Side-chain requirements for a nanobody against a Novosphingobium TonB family protein

A site made largely of loop poses a particular chemical problem: a binder must cover exposed nonpolar side chains while also satisfying the backbone groups between them. On this TonB family protein from Novosphingobium, the site comprised a loop rich in proline, leucine and methionine, beside a helical patch bearing charged and aromatic residues. The binder was a nanobody of 118 residues. All structures and effects reported here came from calculation, and none was measured experimentally.

Target sequence: MERRFSLAISLMALLVSLPVQADPAATHDNAIVVVSPSLEAWSAQLFKDLDSKLQYPPSLAGMPLHTGVVAVKFNCSDSGAPAGIELQKSSGHRDLDFATMRAVKRISTLHPLPRGLTDDQKYIVRVLFSDTPEDMRAQGEKMRSEAARSNAWFTKGGNVAALEIVPLGG

Starting nanobody: QVQLQESGGGLVQAGGSLRLSCAASGTIFEIALIGWYRQAPGKERELVAGIYGDFYIFYADSVKSRFTISRDNAKNTVYLQMNSLKPEDTAVYYCAATRTSRGGKTYWGQGTQVTVSS

Modelled complex:
């Protein structure tokens, strides 16, 4: 199967420091210690789930193939499902925009969140739709680099290649 | 199981109108891009129009403003209203459906003849 999209996620910070730690203490014989993932591990799992939900919209021979980048903003609900899902930037094609919005709505869970992020943190995911392998590679790298730069406020000593976390205040 | 059945073809004078129907069976109607192709004798099959849900409609340049594609979800049917018909519109018209981007499976009806006399 030819892959026809690349992913980048950006975060838009809206605020407020809240505890991000999962349940800590071991209890009697059945204790489970839940450890918050690193931003890198969390992003990787999110991309794996999102990639399994993305589907290039249909086209017939003789039509122009729709291509472009869709940006979708969302936050994490109390249950872990994505919430506040909004189209941040249209690709210019309603079918691509819808396919991306649908895929984000179908993310299984955002929990457990990485340390330093709370349920009111905003995220932006960018999805590239293209049928050209070189375009997929080149634009995919650009999208990941932009996300890493945007997330520098959060990751200080490390980079998250495909997830943008927008700083508080902008 | 996808099945597509065209109807509504026939003989019409130039300047006249016809409405083609494509009835779809199974669940393909709800999620597919559905379109019309035509093939004149000795020519390659060409896309005429397509409709994908309420997301977009496509027309070939040769039929823009004369043809209108639409869908009736209650009847699982796509229509091609063809107005101002010309002799060069004479062809077998095929309904086609796909759930995939280019290179994937396309389902075809058996075709309906449209003949436009001058």

Numbering runs sequentially along each chain and follows no antibody scheme. Every mutation was made in the binder, on the best design so far, termed the reference.

Trial 1. T98F and R102Q were introduced together in CDR3. Thr98 had rested on target Leu60, while Arg102 had hydrogen bonds involving the backbone with target Arg4, Ser59 and Met63. The predicted effect was strongly negative. No reliable pose emerged, so crowding by the phenyl ring could not be distinguished from loss of the arginine's interactions.

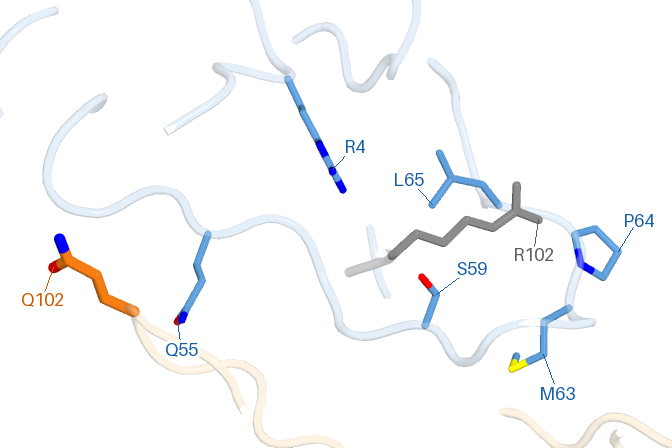
R102Q overlaid on the reference pose near target Arg4, Ser59 and Met63, with the old side chain gray, the new one orange and target residues blue. Here and below, any dashes link polar atoms that lie close in one sampled model; only those that persist from model to model count as bonds in the text.

Trial 2. L33V shortened a CDR1 side chain lying against target Pro58, Leu60 and Met63. The variant ranked higher and became the reference. Valine kept the same partners, although binder Arg102 lost its hydrogen bonds to target Ser59 and Met63. A compact, β-branched residue probably fitted this part of the loop more comfortably.

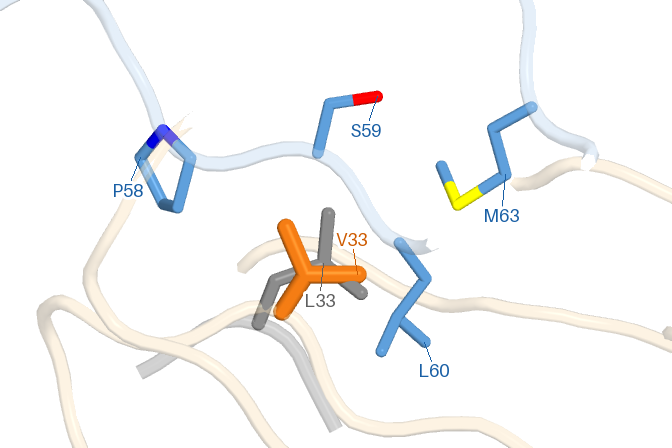
L33V beside target Pro58, Ser59, Leu60 and Met63.

Trial 3. G53L added a side chain to a CDR2 position that had no persistent target contact. The ranking was essentially unchanged, and the mutation was not retained. Leucine reached target Phe98, but the backbone hydrogen bond from binder Asp54 to target Arg94 disappeared, perhaps cancelling the gain.

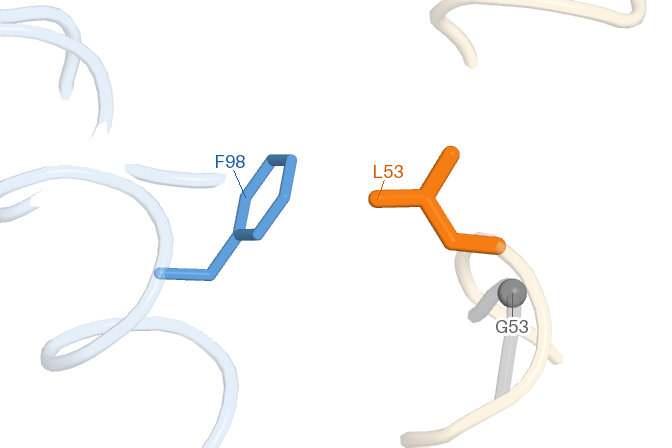
G53L beside target Phe98.

Trial 4. F58Y in CDR2 was combined with T98I. Phe58 had covered target Met63 and Pro64, and Thr98 had touched target Leu60. The modelled interaction became weaker. Both new residues kept those partners, yet binder Thr100 lost its backbone hydrogen bond to target Ser59, and binder Ser101 left target Tyr56. A displaced CDR3 may have been responsible, though neither mutation was tested alone.

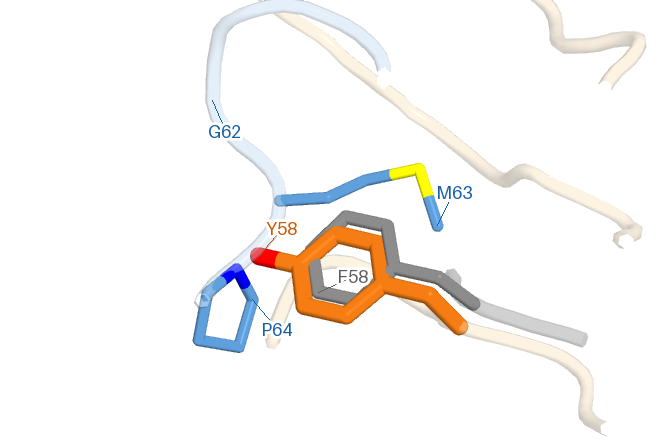
F58Y beside target Gly62, Met63 and Pro64.

Trial 5. F55Y and Y56R altered adjacent CDR2 aromatics. Phe55 had lain against target Arg94, Asp95 and Phe98, and binder Tyr56 against target Met63, His66 and Asp95. The pair was predicted to diminish binding. The pose shifted: Tyr55 held no stable contact, Arg56 bonded to the backbone of target Gly92, and binder Tyr52 moved from target Pro58 and Asp95 to Met63 and Pro64. The original rings apparently helped to hold CDR2 in register.

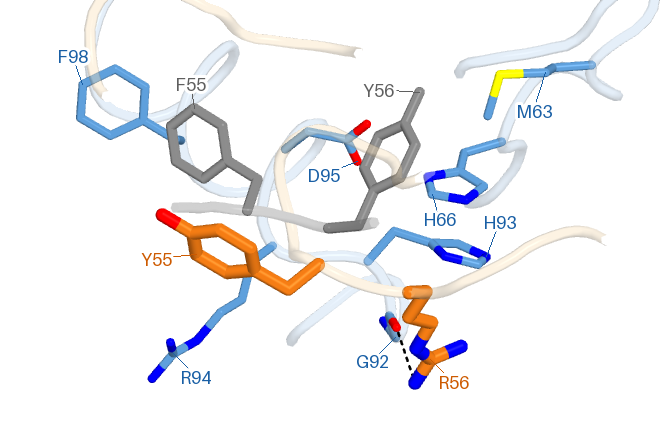
Y56R and F55Y among target Met63, His66, Gly92, Arg94, Asp95 and Phe98.

Trial 6. E30I and V33T were both made in CDR1. Glu30 had no lasting target contact, whereas Val33 touched target Pro58, Leu60 and Met63. The predicted effect was positive, and both mutations entered the reference. Ile30 remained clear of the target, while Thr33 preserved valine's packing and added a hydrogen bond to the Pro58 backbone. Binder Tyr56 also bonded to the backbone of target Pro64. Threonine, which offers a hydroxyl within valine's shape, was the likelier contributor, but its effect was not isolated.

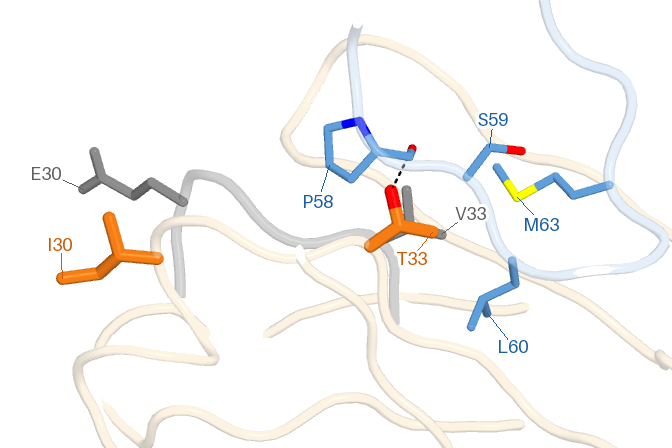
V33T and E30I, with target Pro58, Ser59, Leu60 and Met63.

Trial 7. G103P replaced a CDR3 glycine that made no consistent contact with the target. This design ranked lower. Proline made none either, and nearby binder Ser101 left target Tyr56 while binder Arg102 lost a salt bridge to target Asp131. The ring probably restricted a backbone conformation that positioned these neighbours.

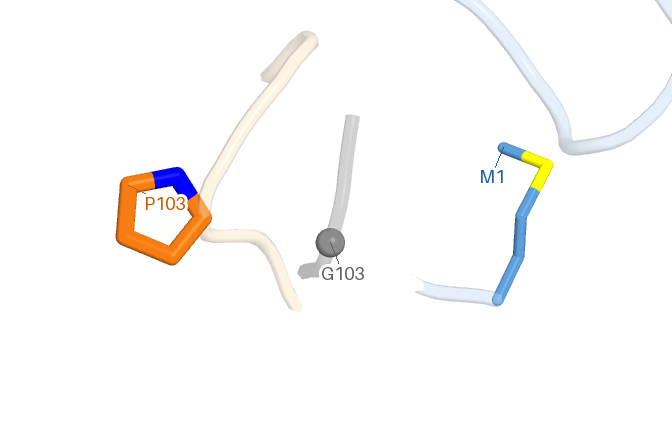
G103P near target Met1.

Trial 8. F58V removed the ring that covered target Met63 and Pro64. Predicted binding fell sharply. The complex could not be modelled with confidence, suggesting that valine was too short to replace a broad aromatic face against methionine and proline.

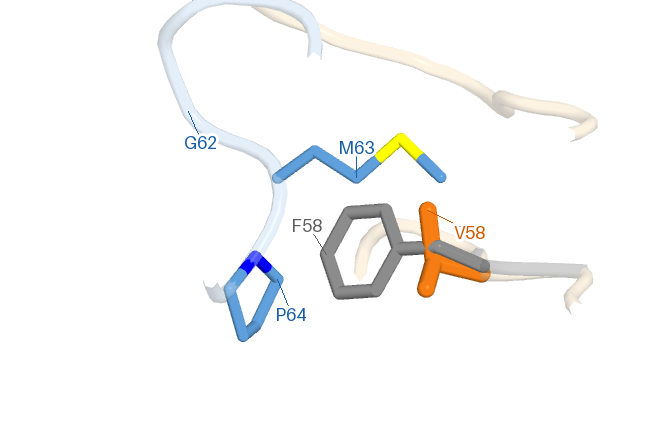
F58V overlaid on the reference pose beside target Gly62, Met63 and Pro64.

Trial 9. Y52T shortened a CDR2 residue that spanned target Pro57, Pro58 and Asp95. The modelled interaction became much weaker. Threonine only grazed target Pro58 and Met63, and binder Asp54 and Phe55 both lost hold of target Arg94. A new salt bridge from Asp54 to the target's own Arg102 did not compensate. The tyrosine seemed to act as a brace between the loop and the helix.

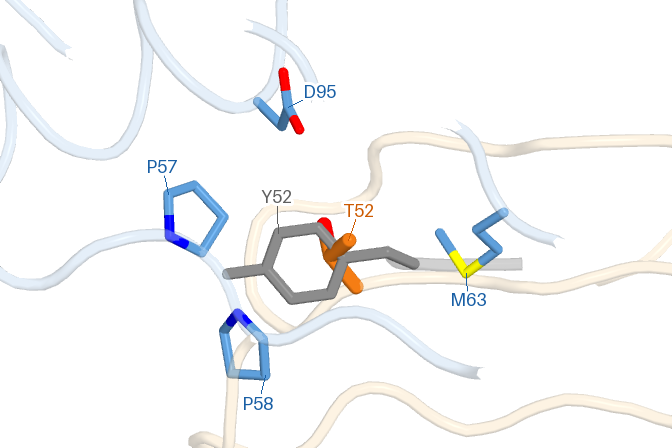
Y52T near target Pro57, Pro58, Met63 and Asp95.

Trial 10. R102K exchanged the binder arginine that paired with target Asp131 for another cation. The predicted effect was neutral, and the reference stood. Lysine lay against target Arg3 and did not keep the salt bridge, which implied that this ion pair was dispensable.

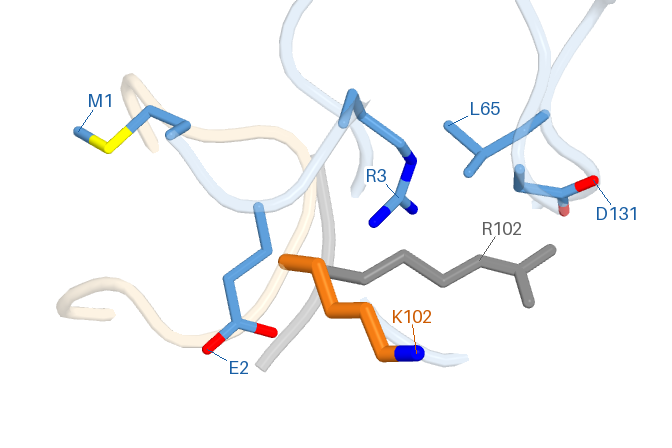
R102K near target Met1, Glu2, Arg3, Leu65 and Asp131.

Trial 11. G103N and T106F were paired in CDR3, where Gly103 had no regular partner and Thr106 only brushed target Leu60. The variant ranked below the reference. Phe106 packed against target Leu60 and Ala61, while Asn103 made no steady contact. The added packing did not explain the decline; loss of the glycine may have, as in trial 7.

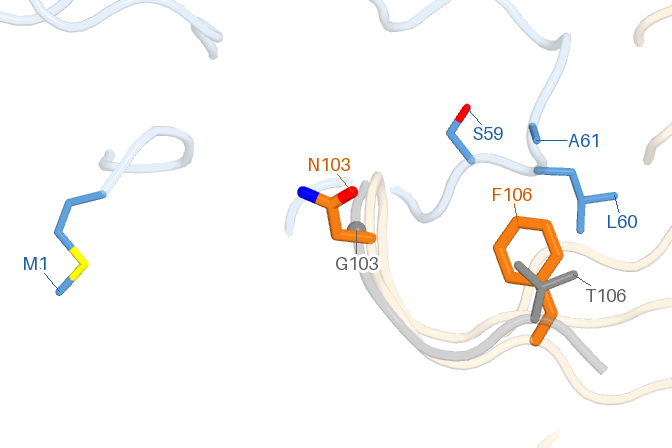
T106F and G103N, with target Met1, Ser59, Leu60 and Ala61.

Trial 12. F55V was tested with T98I. Phe55 had contacted target Arg94, Asp95 and Phe98, and Thr98 target Ser59 and Leu60. Predicted binding stayed about level, and neither mutation was kept. Val55 still touched Arg94 and Phe98, and Ile98 lay on Pro58 and Leu60. A ring at position 55 thus appeared unnecessary in this combination, although gains and losses elsewhere may have balanced.

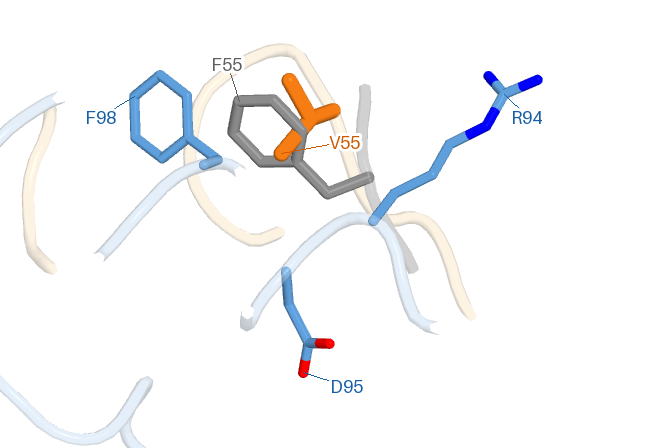
F55V beside target Arg94, Asp95 and Phe98.

Trial 13. I34L in CDR1 and A97F in CDR3 changed residues that were only marginally in contact with target Leu60. The ranking showed no clear change, and the pair was set aside. Both replacements remained just as peripheral, presumably because these side chains pointed away from the interface.

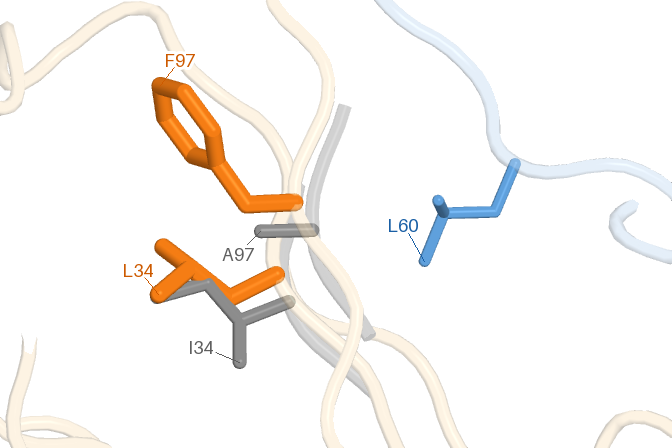
I34L and A97F near target Leu60.

Trial 14. G103D placed an acid at the CDR3 glycine, which lay free of steady target contacts. It was predicted to diminish binding. Aspartate found no partner, and hydrogen bonds from binder Asp54 to target Arg94 and from binder Tyr56 to target Pro64 were lost. Since every variant lacking Gly103 ranked lower, its backbone freedom offered the simplest explanation.

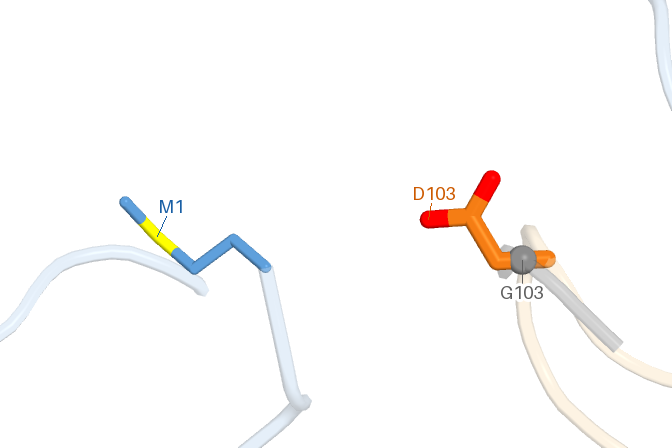
G103D near target Met1.

Trial 15. D54W and R102W put tryptophans in CDR2 and CDR3. Asp54 had formed a backbone hydrogen bond with target Arg94, and binder Arg102 a salt bridge with target Asp131. The design ranked far lower. No dependable pose was obtained; bulk or lost charge at either position could have been the cause.

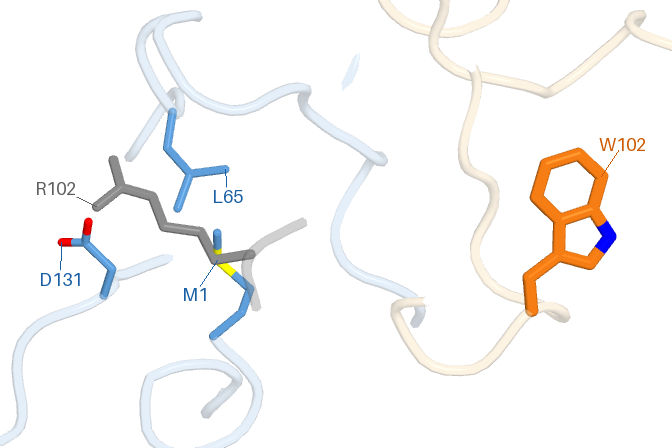
R102W overlaid on the reference pose near target Met1, Leu65 and Asp131.

The best design overall was that of trial 6, which differed from the start by E30I and L33T. It ranked above the starting nanobody, and its predicted interface was of moderate confidence.

Final nanobody: QVQLQESGGGLVQAGGSLRLSCAASGTIFIIATIGWYRQAPGKERELVAGIYGDFYIFYADSVKSRFTISRDNAKNTVYLQMNSLKPEDTAVYYCAATRTSRGGKTYWGQGTQVTVSS

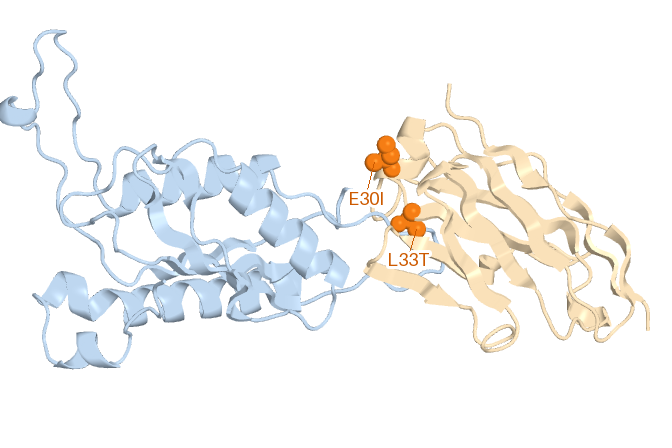
The final complex, with the target pale blue, the binder pale orange and the side chains that differ from the start as orange spheres.

The predictions favoured a binder that covered the target loop from Pro57 to Pro64 while hydrogen bonding to its backbone. Binder position 33 was best filled by a small β-branched residue, with threonine able to bond to target Pro58. The aromatic binder residues Tyr52, over the target's Pro57 and Pro58, and Phe58, over its Met63 and Pro64, were the clearest requirements. Binder Tyr56 and the framework residues Tyr37 and Leu47 also covered the loop, but were not varied singly. Binder position 55 accommodated phenylalanine or, alongside T98I, valine against the helix; position 102 accepted either arginine or lysine; and position 103 was best left as glycine. The models argued against shrinking the rings at 52 and 58, combining F55Y with Y56R, or replacing Arg102 with a neutral residue while adding a bulky ring at 54 or 98.